Q: A tryptophan on the target, dihydropteridine reductase from Ecdysozoa, lies surrounded by side chains of an 81-residue minibinder. These are the sequences.

Target: MLFLELHYTISETSFIALIKTTKASMLRFATVWVGSIDLVPNEEADSNITVDKDATWEGQTQSVMSDLQKILGDEKLDAIFNVAGGWAGGNAKNKDFQKNSELMWKQSVWSSAIAAQASGKYLKEGGIITLPGAQPALEGTPGMIGYGMAKAAVHQLAKSLAAEGSGLPTGATAVAILPITLDTPMNRKWMPKADHSTWTSLDFIAELFLKWTKGEDRPKSGSLVQLVTKDNKTELVID

Starting binder: GKEVLRRVLEEALQSRRDLGIDEESLEEARQAIIADDFTSEMKMFLYYLSQAVVKALRREGYTEFDFEDVAEFVDEYFRNQ

Predicted starting complex, target first:
């Protein structure tokens, strides 16, 4: 729960190994280990890997994989949740078109490729990886072209990881999560005019990820899982 | 010109203040513009604010300002606060 909120409000790049719910609930289940990969440390995580935002893609990857080896050794992960968000607008006339497209690529595609590589080495047989998609990117996004390109690449990565020969362990599930708007304190702060009853709660996502970590009610690997909320009730829409 | 843009922008901002955007948040947006360092939520706020200004200009019959003209004016407005 807290990790998802922090990822959407503080960090542009992150993913979480293993289950995390509310702070109070986690104290009752002290056997759960949570690692954080982010631009900044997370106080609630058991281990933190901090990414240098100014490093190259290769440099970030090498650093994360090195730190994972130091932390995990021969241990494996039950789940890898890439919830690295980010949004940037712009059409083809926007003066920041290239800059914003590059930013979205780093936030969504670099982080997802790193998560994919980590999953190939450290995900357990039968484990799960989730990637940060977006429901609007199922169609053209003329006002946020860089966003749409990056999210479509993430959708393709989920499909590729689900295919035989991808390098994931036997029985692994790879899916993309396609929210519209998440109900976060920062989104409430900056979008006060919006109808919040259509926003997906972080509690719902945390409970969903917990179920999937346990192997319960998983979608088919390769699925693009849309989160659609109406009247404060969230449903999964899978093509 | 710019007189219409300023009026319509200030009306759009006031509507958001009425719903809870405080002056601390608007100062955060100004500092983000100066530093060229935004959270995603700040980018979304500025984008939808610019969209609202464009829509209001069209309702008043002004067609000479596209989204990018408005976005540039919004940037300038915040820098000069």
């Amino acid at each position: 729960m807290l990790f998802l909120e922090l990822h959407y409000t503080i960090s542009e790049t992150s993913f979480i190994a293993l289950i995390k719910t509310t702070k109070a609930s986690m104290l009752r289940f002290a056997t759960v280990w949570v690692g954080s990969i982010d631009l900044v440390p997370n106080e609630e995580a058991d281990s933190n890997i901090t990414v240098d935002k100014d490093a190259t893609w290769e440099g970030q990857t090498q650093s994360v994989m090195s730190d994972l080896q130091k932390i995990l050794g021969d241990e494996k992960l039950d789940a890898i949740f890439n919830v690295a968000g980010g949004w940037a607008g712009g059409n083809a006339k926007n003066k920041d078109f290239q800059k914003n497209s590059e930013l979205m690529w780093k936030q969504s595609v670099w982080s997802s490729a790193i998560a994919a590589q980590a999953s190939g080495k450290y995900l357990k047989e039968g484990g799960i990886i989730t990637l940060p998609g977006a429901q609007p990117a199922l169609e053209g996004t003329p006002g946020m072209i860089g966003y749409g390109m990056a999210k479509a690449a993430v959708h393709q990565l989920a499909k590729s990881l689900a295919a035989e020969g991808s390098g994931l362990p036997t029985g692994a599930t790879a899916v993309a999560i396609l929210p519209i708007t998440l109900d976060t304190p920062m989104n409430r702060k900056w979008m006060p005019k919006a109808d919040h009853s259509t926003w997906t709660s972080l509690d719902f996502i945390a409970e969903l990820f917990l179920k999937w970590t346990k192997g319960e009610d998983r979608p088919k690997s390769g699925s693009l899982v849309q989160l659609v909320t109406k009247d404060n009730k969230t449903e999964l829409v899978i093509d | 010109g710019k007189e219409v843009l300023r009026r319509v922008l200030e009306e759009a901002l006031q509507s958001r203040r009425d719903l809870g955007i405080d002056e601390e948040s608007l100062e955060e947006a100004r500092q983000a513009i100066i530093a060229d360092d935004f959270t995603s939520e700040m980018k979304m706020f500025l984008y939808y604010l610019s969209q609202a200004v464009v829509k209001a200009l069209r309702r008043e019959g002004y067609t000479e300002f596209d989204f990018e003209d408005v976005a540039e004016f919004v940037d300038e407005y915040f820098r000069n606060q």

How do they fit together?

A: That tryptophan is Trp190, ringed by the binder's Ile21, Ser25, Ala29, Glu41, Met42 and Phe45. Binder helix 3 also covers the target's Trp87, while helix 1 meets its Pro192 and Lys193. All structures and binding effects here are computed rather than measured.

Q: What does Arg16Trp, in binder helix 1, do?

A: It is predicted to strengthen binding, and this mutant becomes the working design, the basis for further edits and comparisons. Arginine touches only the target's Lys193, whereas tryptophan also reaches Pro192. Its flat ring probably suits proline's nonpolar surface.

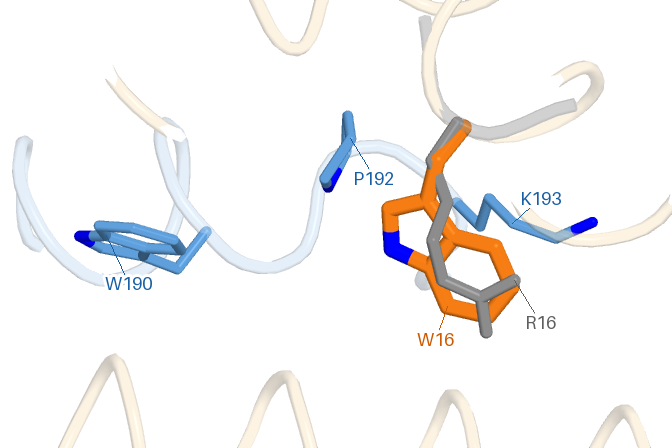
Arg16Trp, with the old side chain in gray, the new one in orange, and the target's Trp190, Pro192 and Lys193 in blue. Each close-up shows one of several predicted models, with close polar atoms joined by dashes; the description keeps to bonds found in a majority of the models.

Q: And Ser25Ile, in helix 2?

A: The mutant is predicted to bind worse, so serine stays. Isoleucine keeps contact with the target's Trp190 and adds Lys189, but its bulk may displace its neighbors. Binder Ile21 shifts from Trp190 to Pro192, Leu19 loses Pro192, and Ser15 loses its hydrogen bond to Lys193.

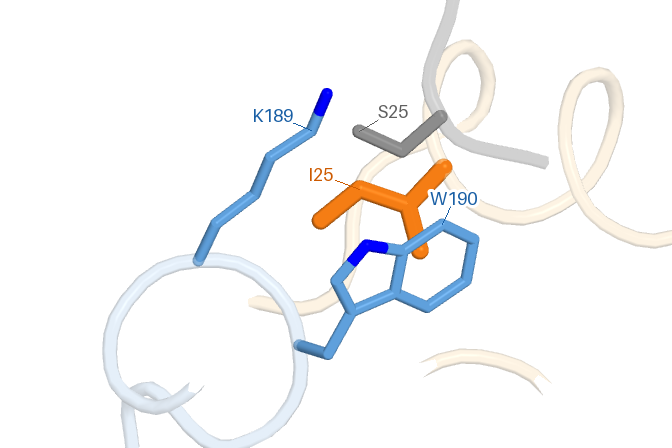
Ser25Ile beside the target's Lys189 and Trp190.

Q: How does Tyr47Val fare in helix 3?

A: It is predicted to destabilize the complex greatly and is dropped. Tyrosine rests against the target's Trp87, and valine is probably too short to replace that aromatic contact. The mutant cannot be placed reliably on the target, so its own contacts are unknown.

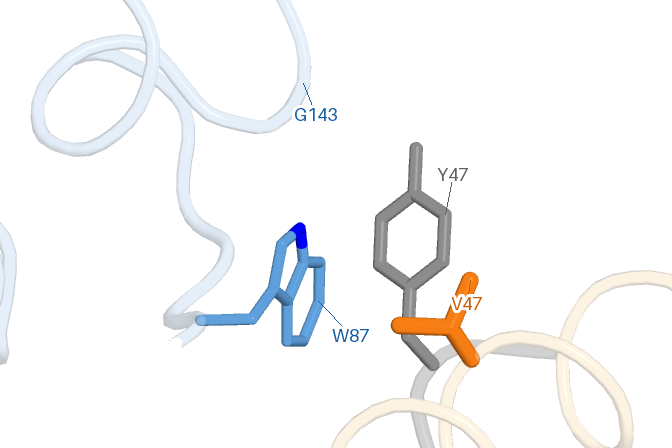
Tyr47Val with the target's Trp87 and Gly143.

Q: What about Thr39Asn, in the loop before helix 3?

A: This edit is predicted to be highly deleterious, so threonine remains. Thr39 has no consistent target contact, yet the mutant lacks a dependable binding geometry. Contacts don't explain this, though the loop's shape may depend on threonine.

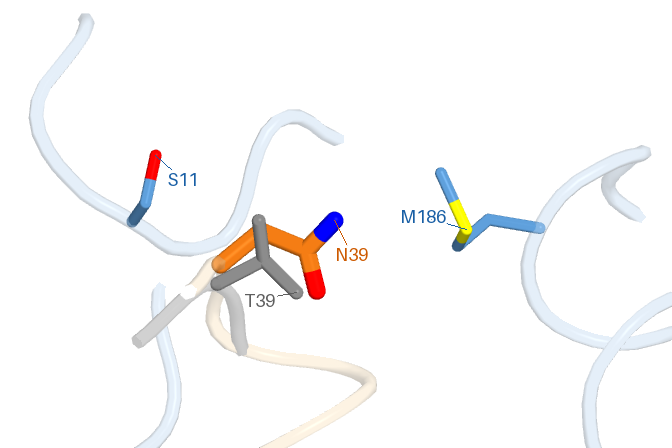
Thr39Asn with the target's Ser11 and Met186.

Q: Glu68Lys reverses a charge in helix 4. What follows?

A: Binding is predicted to weaken sharply, and the edit is rejected. Glutamate lies against the target's Asn91, Lys93 and Asn94, hydrogen-bonding to Asn94. With lysine, the binder's placement is uncertain, perhaps because that bond is lost and Lys93 repels the new positive charge.

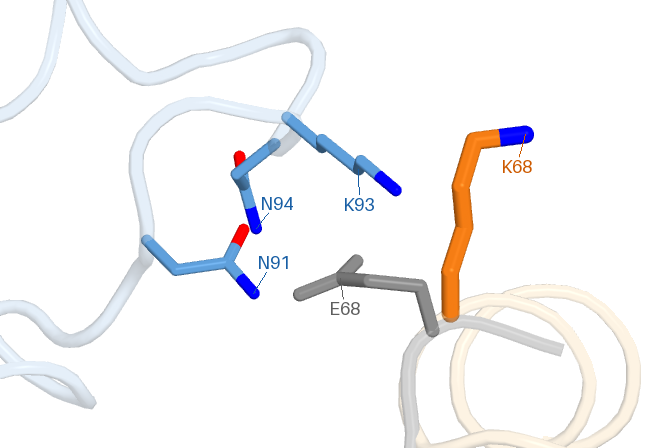
Glu68Lys near the target's Asn91, Lys93 and Asn94.

Q: What happens with Ser15Trp, in helix 1?

A: The mutant is predicted to bind far worse and is set aside. Serine hydrogen-bonds to the target's Lys193, while tryptophan yields no trustworthy arrangement. The large ring plausibly removes that bond and crowds the site.

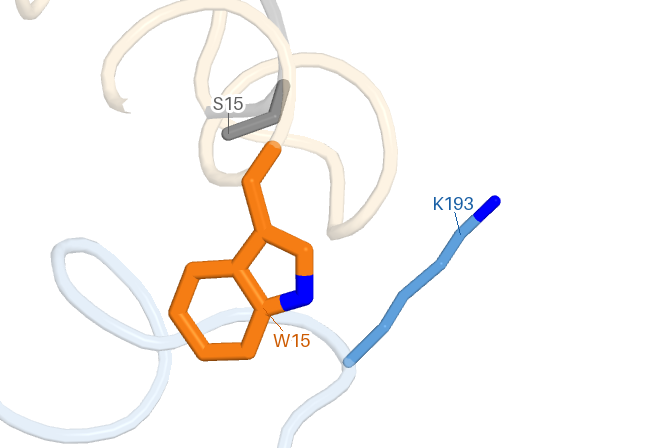
Ser15Trp beside the target's Lys193.

Q: And Met44Glu, in helix 3?

A: It is predicted to diminish binding severely, so methionine stays. Met44 nestles against the target's Trp87 and Met191, and no clear binding mode emerges with glutamate. Burying a charge among those nonpolar side chains is probably costly.

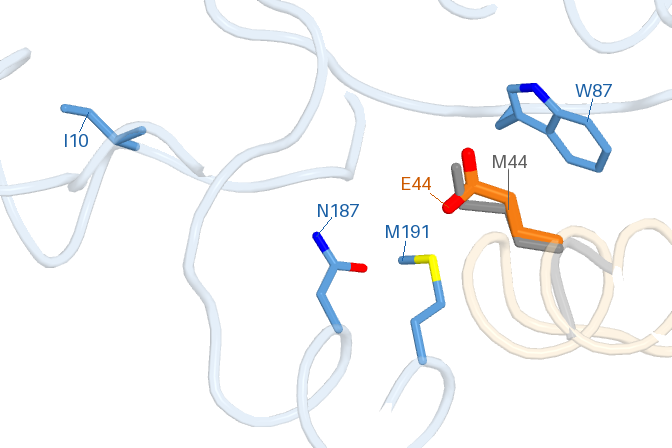
Met44Glu with the target's Ile10, Trp87, Asn187 and Met191.

Q: What does the neighboring Lys43Phe do?

A: A large destabilization is predicted, and the edit is discarded. In the working design, lysine lies along the target's Trp87 and Ala88 and hydrogen-bonds to Asn100. The mutant's position is unresolved, but a rigid ring cannot supply that bond and may fit poorly where a flexible chain runs.

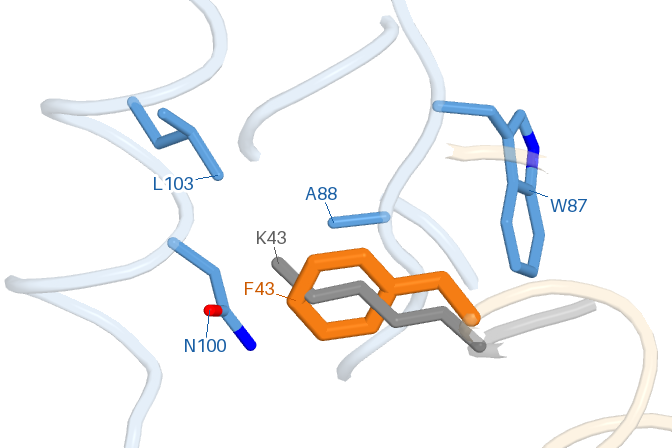
Lys43Phe with the target's Trp87, Ala88, Asn100 and Leu103.

Q: Phe45Tyr adds a hydroxyl in helix 3. How does it compare?

A: It is predicted to bind much worse, so phenylalanine is retained. Phe45 presses against the target's Trp190, whereas the tyrosine mutant has no credible placement. This snug nonpolar spot may offer the hydroxyl neither room nor a partner.

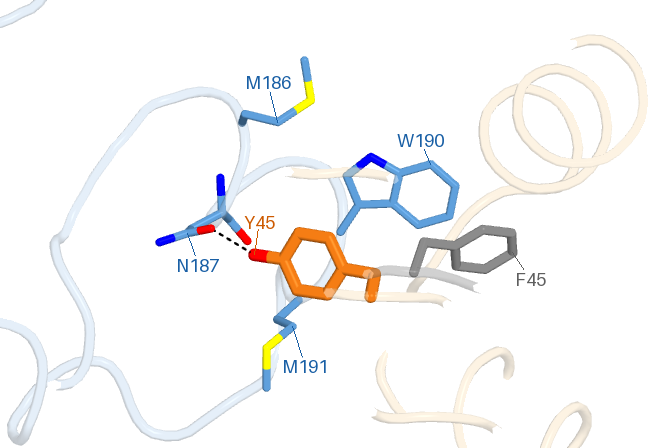
Phe45Tyr with the target's Met186, Asn187, Trp190 and Met191.

Q: Back in helix 4, what about Glu68Tyr?

A: It is predicted to weaken binding, and glutamate stays. Tyrosine still touches the target's Asn94 but loses the hydrogen bond, along with the Asn91 and Lys93 contacts. Together with the larger loss for lysine, this suggests that the polar target loop prefers a negatively charged hydrogen-bond acceptor.

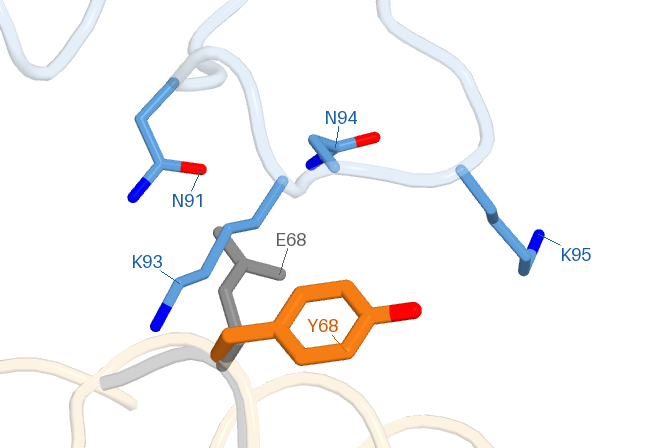
Glu68Tyr near the target's Asn91, Lys93, Asn94 and Lys95.

Q: And Thr39Ile, in the loop?

A: The edit is predicted to be neutral and is not adopted. Isoleucine grazes the target's Met186 and Trp190, where threonine makes no lasting contact. Both branch at the beta carbon and asparagine does not, so shape may matter more than polarity here.

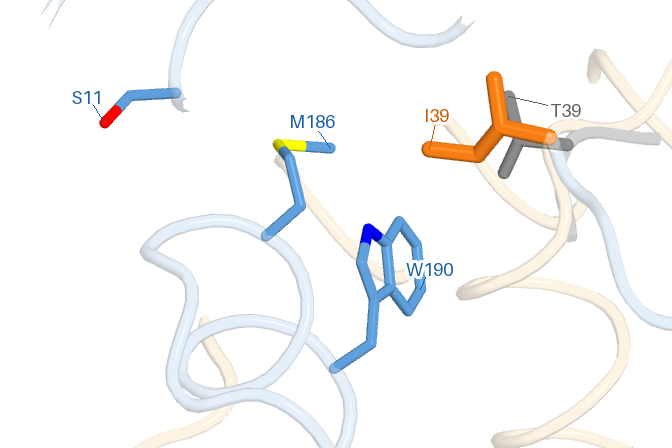
Thr39Ile with the target's Ser11, Met186 and Trp190.

Q: What does Phe38Leu do in the same loop?

A: It is predicted to stabilize the complex and joins the working design. Neither side chain consistently touches the target, and binder Glu28 stops leaning on the target's Trp190, so the contacts leave this gain unexplained.

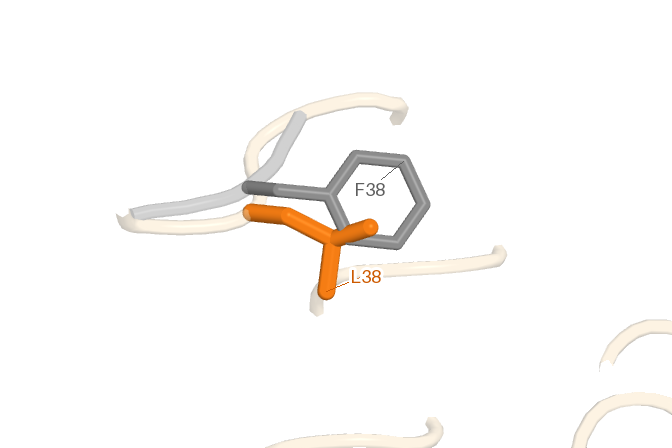
Phe38Leu, with no target residue close enough to be drawn.

Q: How about Glu41Gln, in helix 3?

A: Predicted binding is essentially unchanged, so glutamate remains. Both residues fit against the target's Met186, Asn187 and Trp190, and glutamine adds a hydrogen bond to Asn187. Their shared shape seems to count for more than the charge or the extra bond.

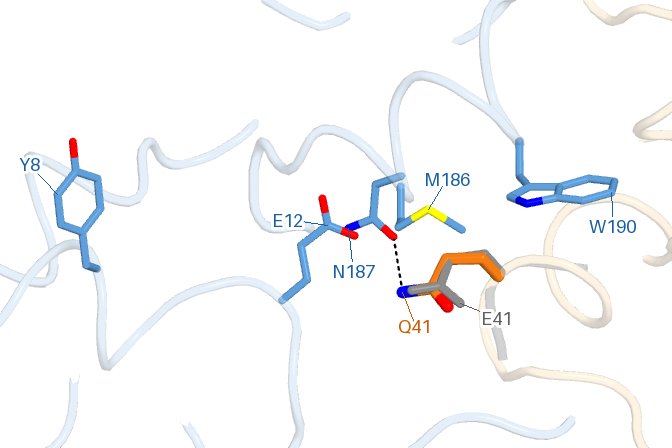
Glu41Gln with the target's Tyr8, Glu12, Met186, Asn187 and Trp190.

Q: And Leu19Ala, in helix 1?

A: It is predicted to boost binding greatly and is carried forward. Alanine touches the target's Pro192 and Lys193 just as leucine does, so contacts alone don't explain it. A smaller side chain may let the helix settle more comfortably against that loop.

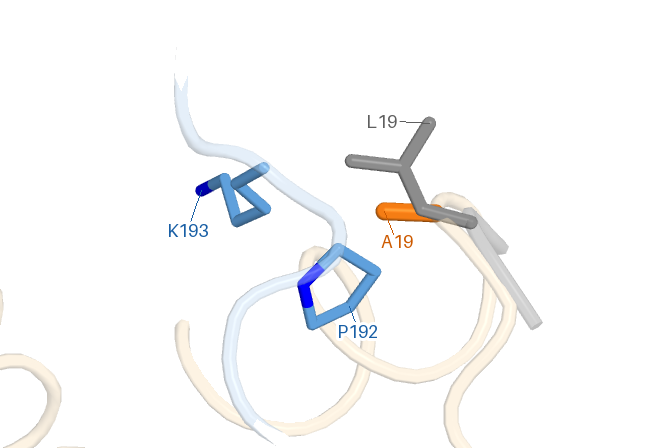
Leu19Ala beside the target's Pro192 and Lys193.

Q: What does Trp16Leu do, a helical turn away?

A: It is predicted to diminish binding, so tryptophan stays. Leucine also reaches the target's Pro192 and Lys193, but probably covers them less fully. A preference for a broad ring would explain why tryptophan ranks above both leucine and arginine.

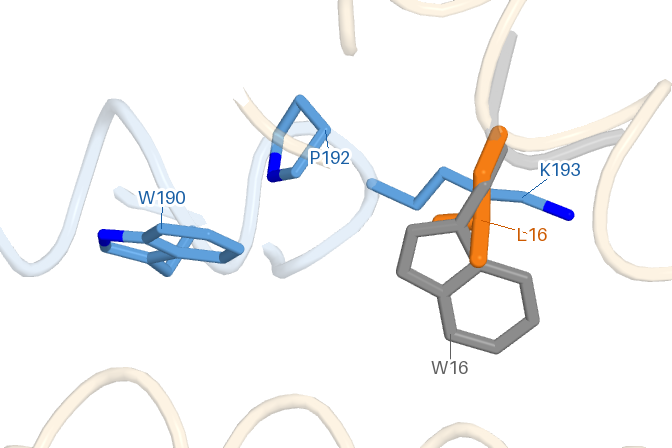
Trp16Leu with the target's Trp190, Pro192 and Lys193.

Q: Which design ranks highest overall?

A: The one combining Arg16Trp, Leu19Ala and Phe38Leu. It is predicted to bind far better than the start, with a confidently modelled interface.

Final binder: GKEVLRRVLEEALQSWRDAGIDEESLEEARQAIIADDLTSEMKMFLYYLSQAVVKALRREGYTEFDFEDVAEFVDEYFRNQ

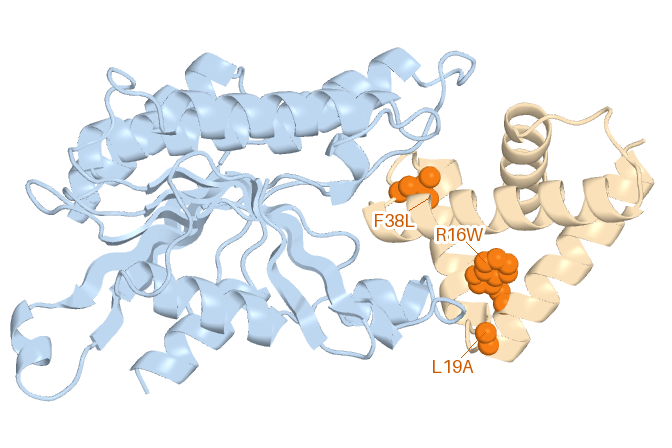
The final complex, with the target in pale blue, the binder in pale orange, and the side chains from Arg16Trp, Leu19Ala and Phe38Leu as orange spheres.

Q: So what does this target want from a binder?

A: The predictions favor a nonpolar core on binder helix 3, with Phe45 against the target's Trp190, Met44 against Trp87 and Met191, and Tyr47 against Trp87. Facing the target's Pro192 and Lys193, they favor a broad aromatic at binder position 16 and a small residue at 19. In the binder's loop, leucine is preferred to phenylalanine at 38, and a beta-branched residue seems to suit 39. Position 41 accepts glutamate or glutamine.

Around that core, they favor polar partners: binder Ser15 for the target's Lys193, Lys43 near Trp87 and Asn100, and Glu68 for Asn94. The final model also has salt bridges from binder Glu28, Asp36 and Asp66 to the target's Lys189, Lys99 and Lys93, respectively, though no edit tests them. The predictions argue against bulk at 15 or 25, asparagine at 39, a ring at 43, negative charge at 44, a hydroxyl at 45, a short side chain at 47, and giving up the acid at 68.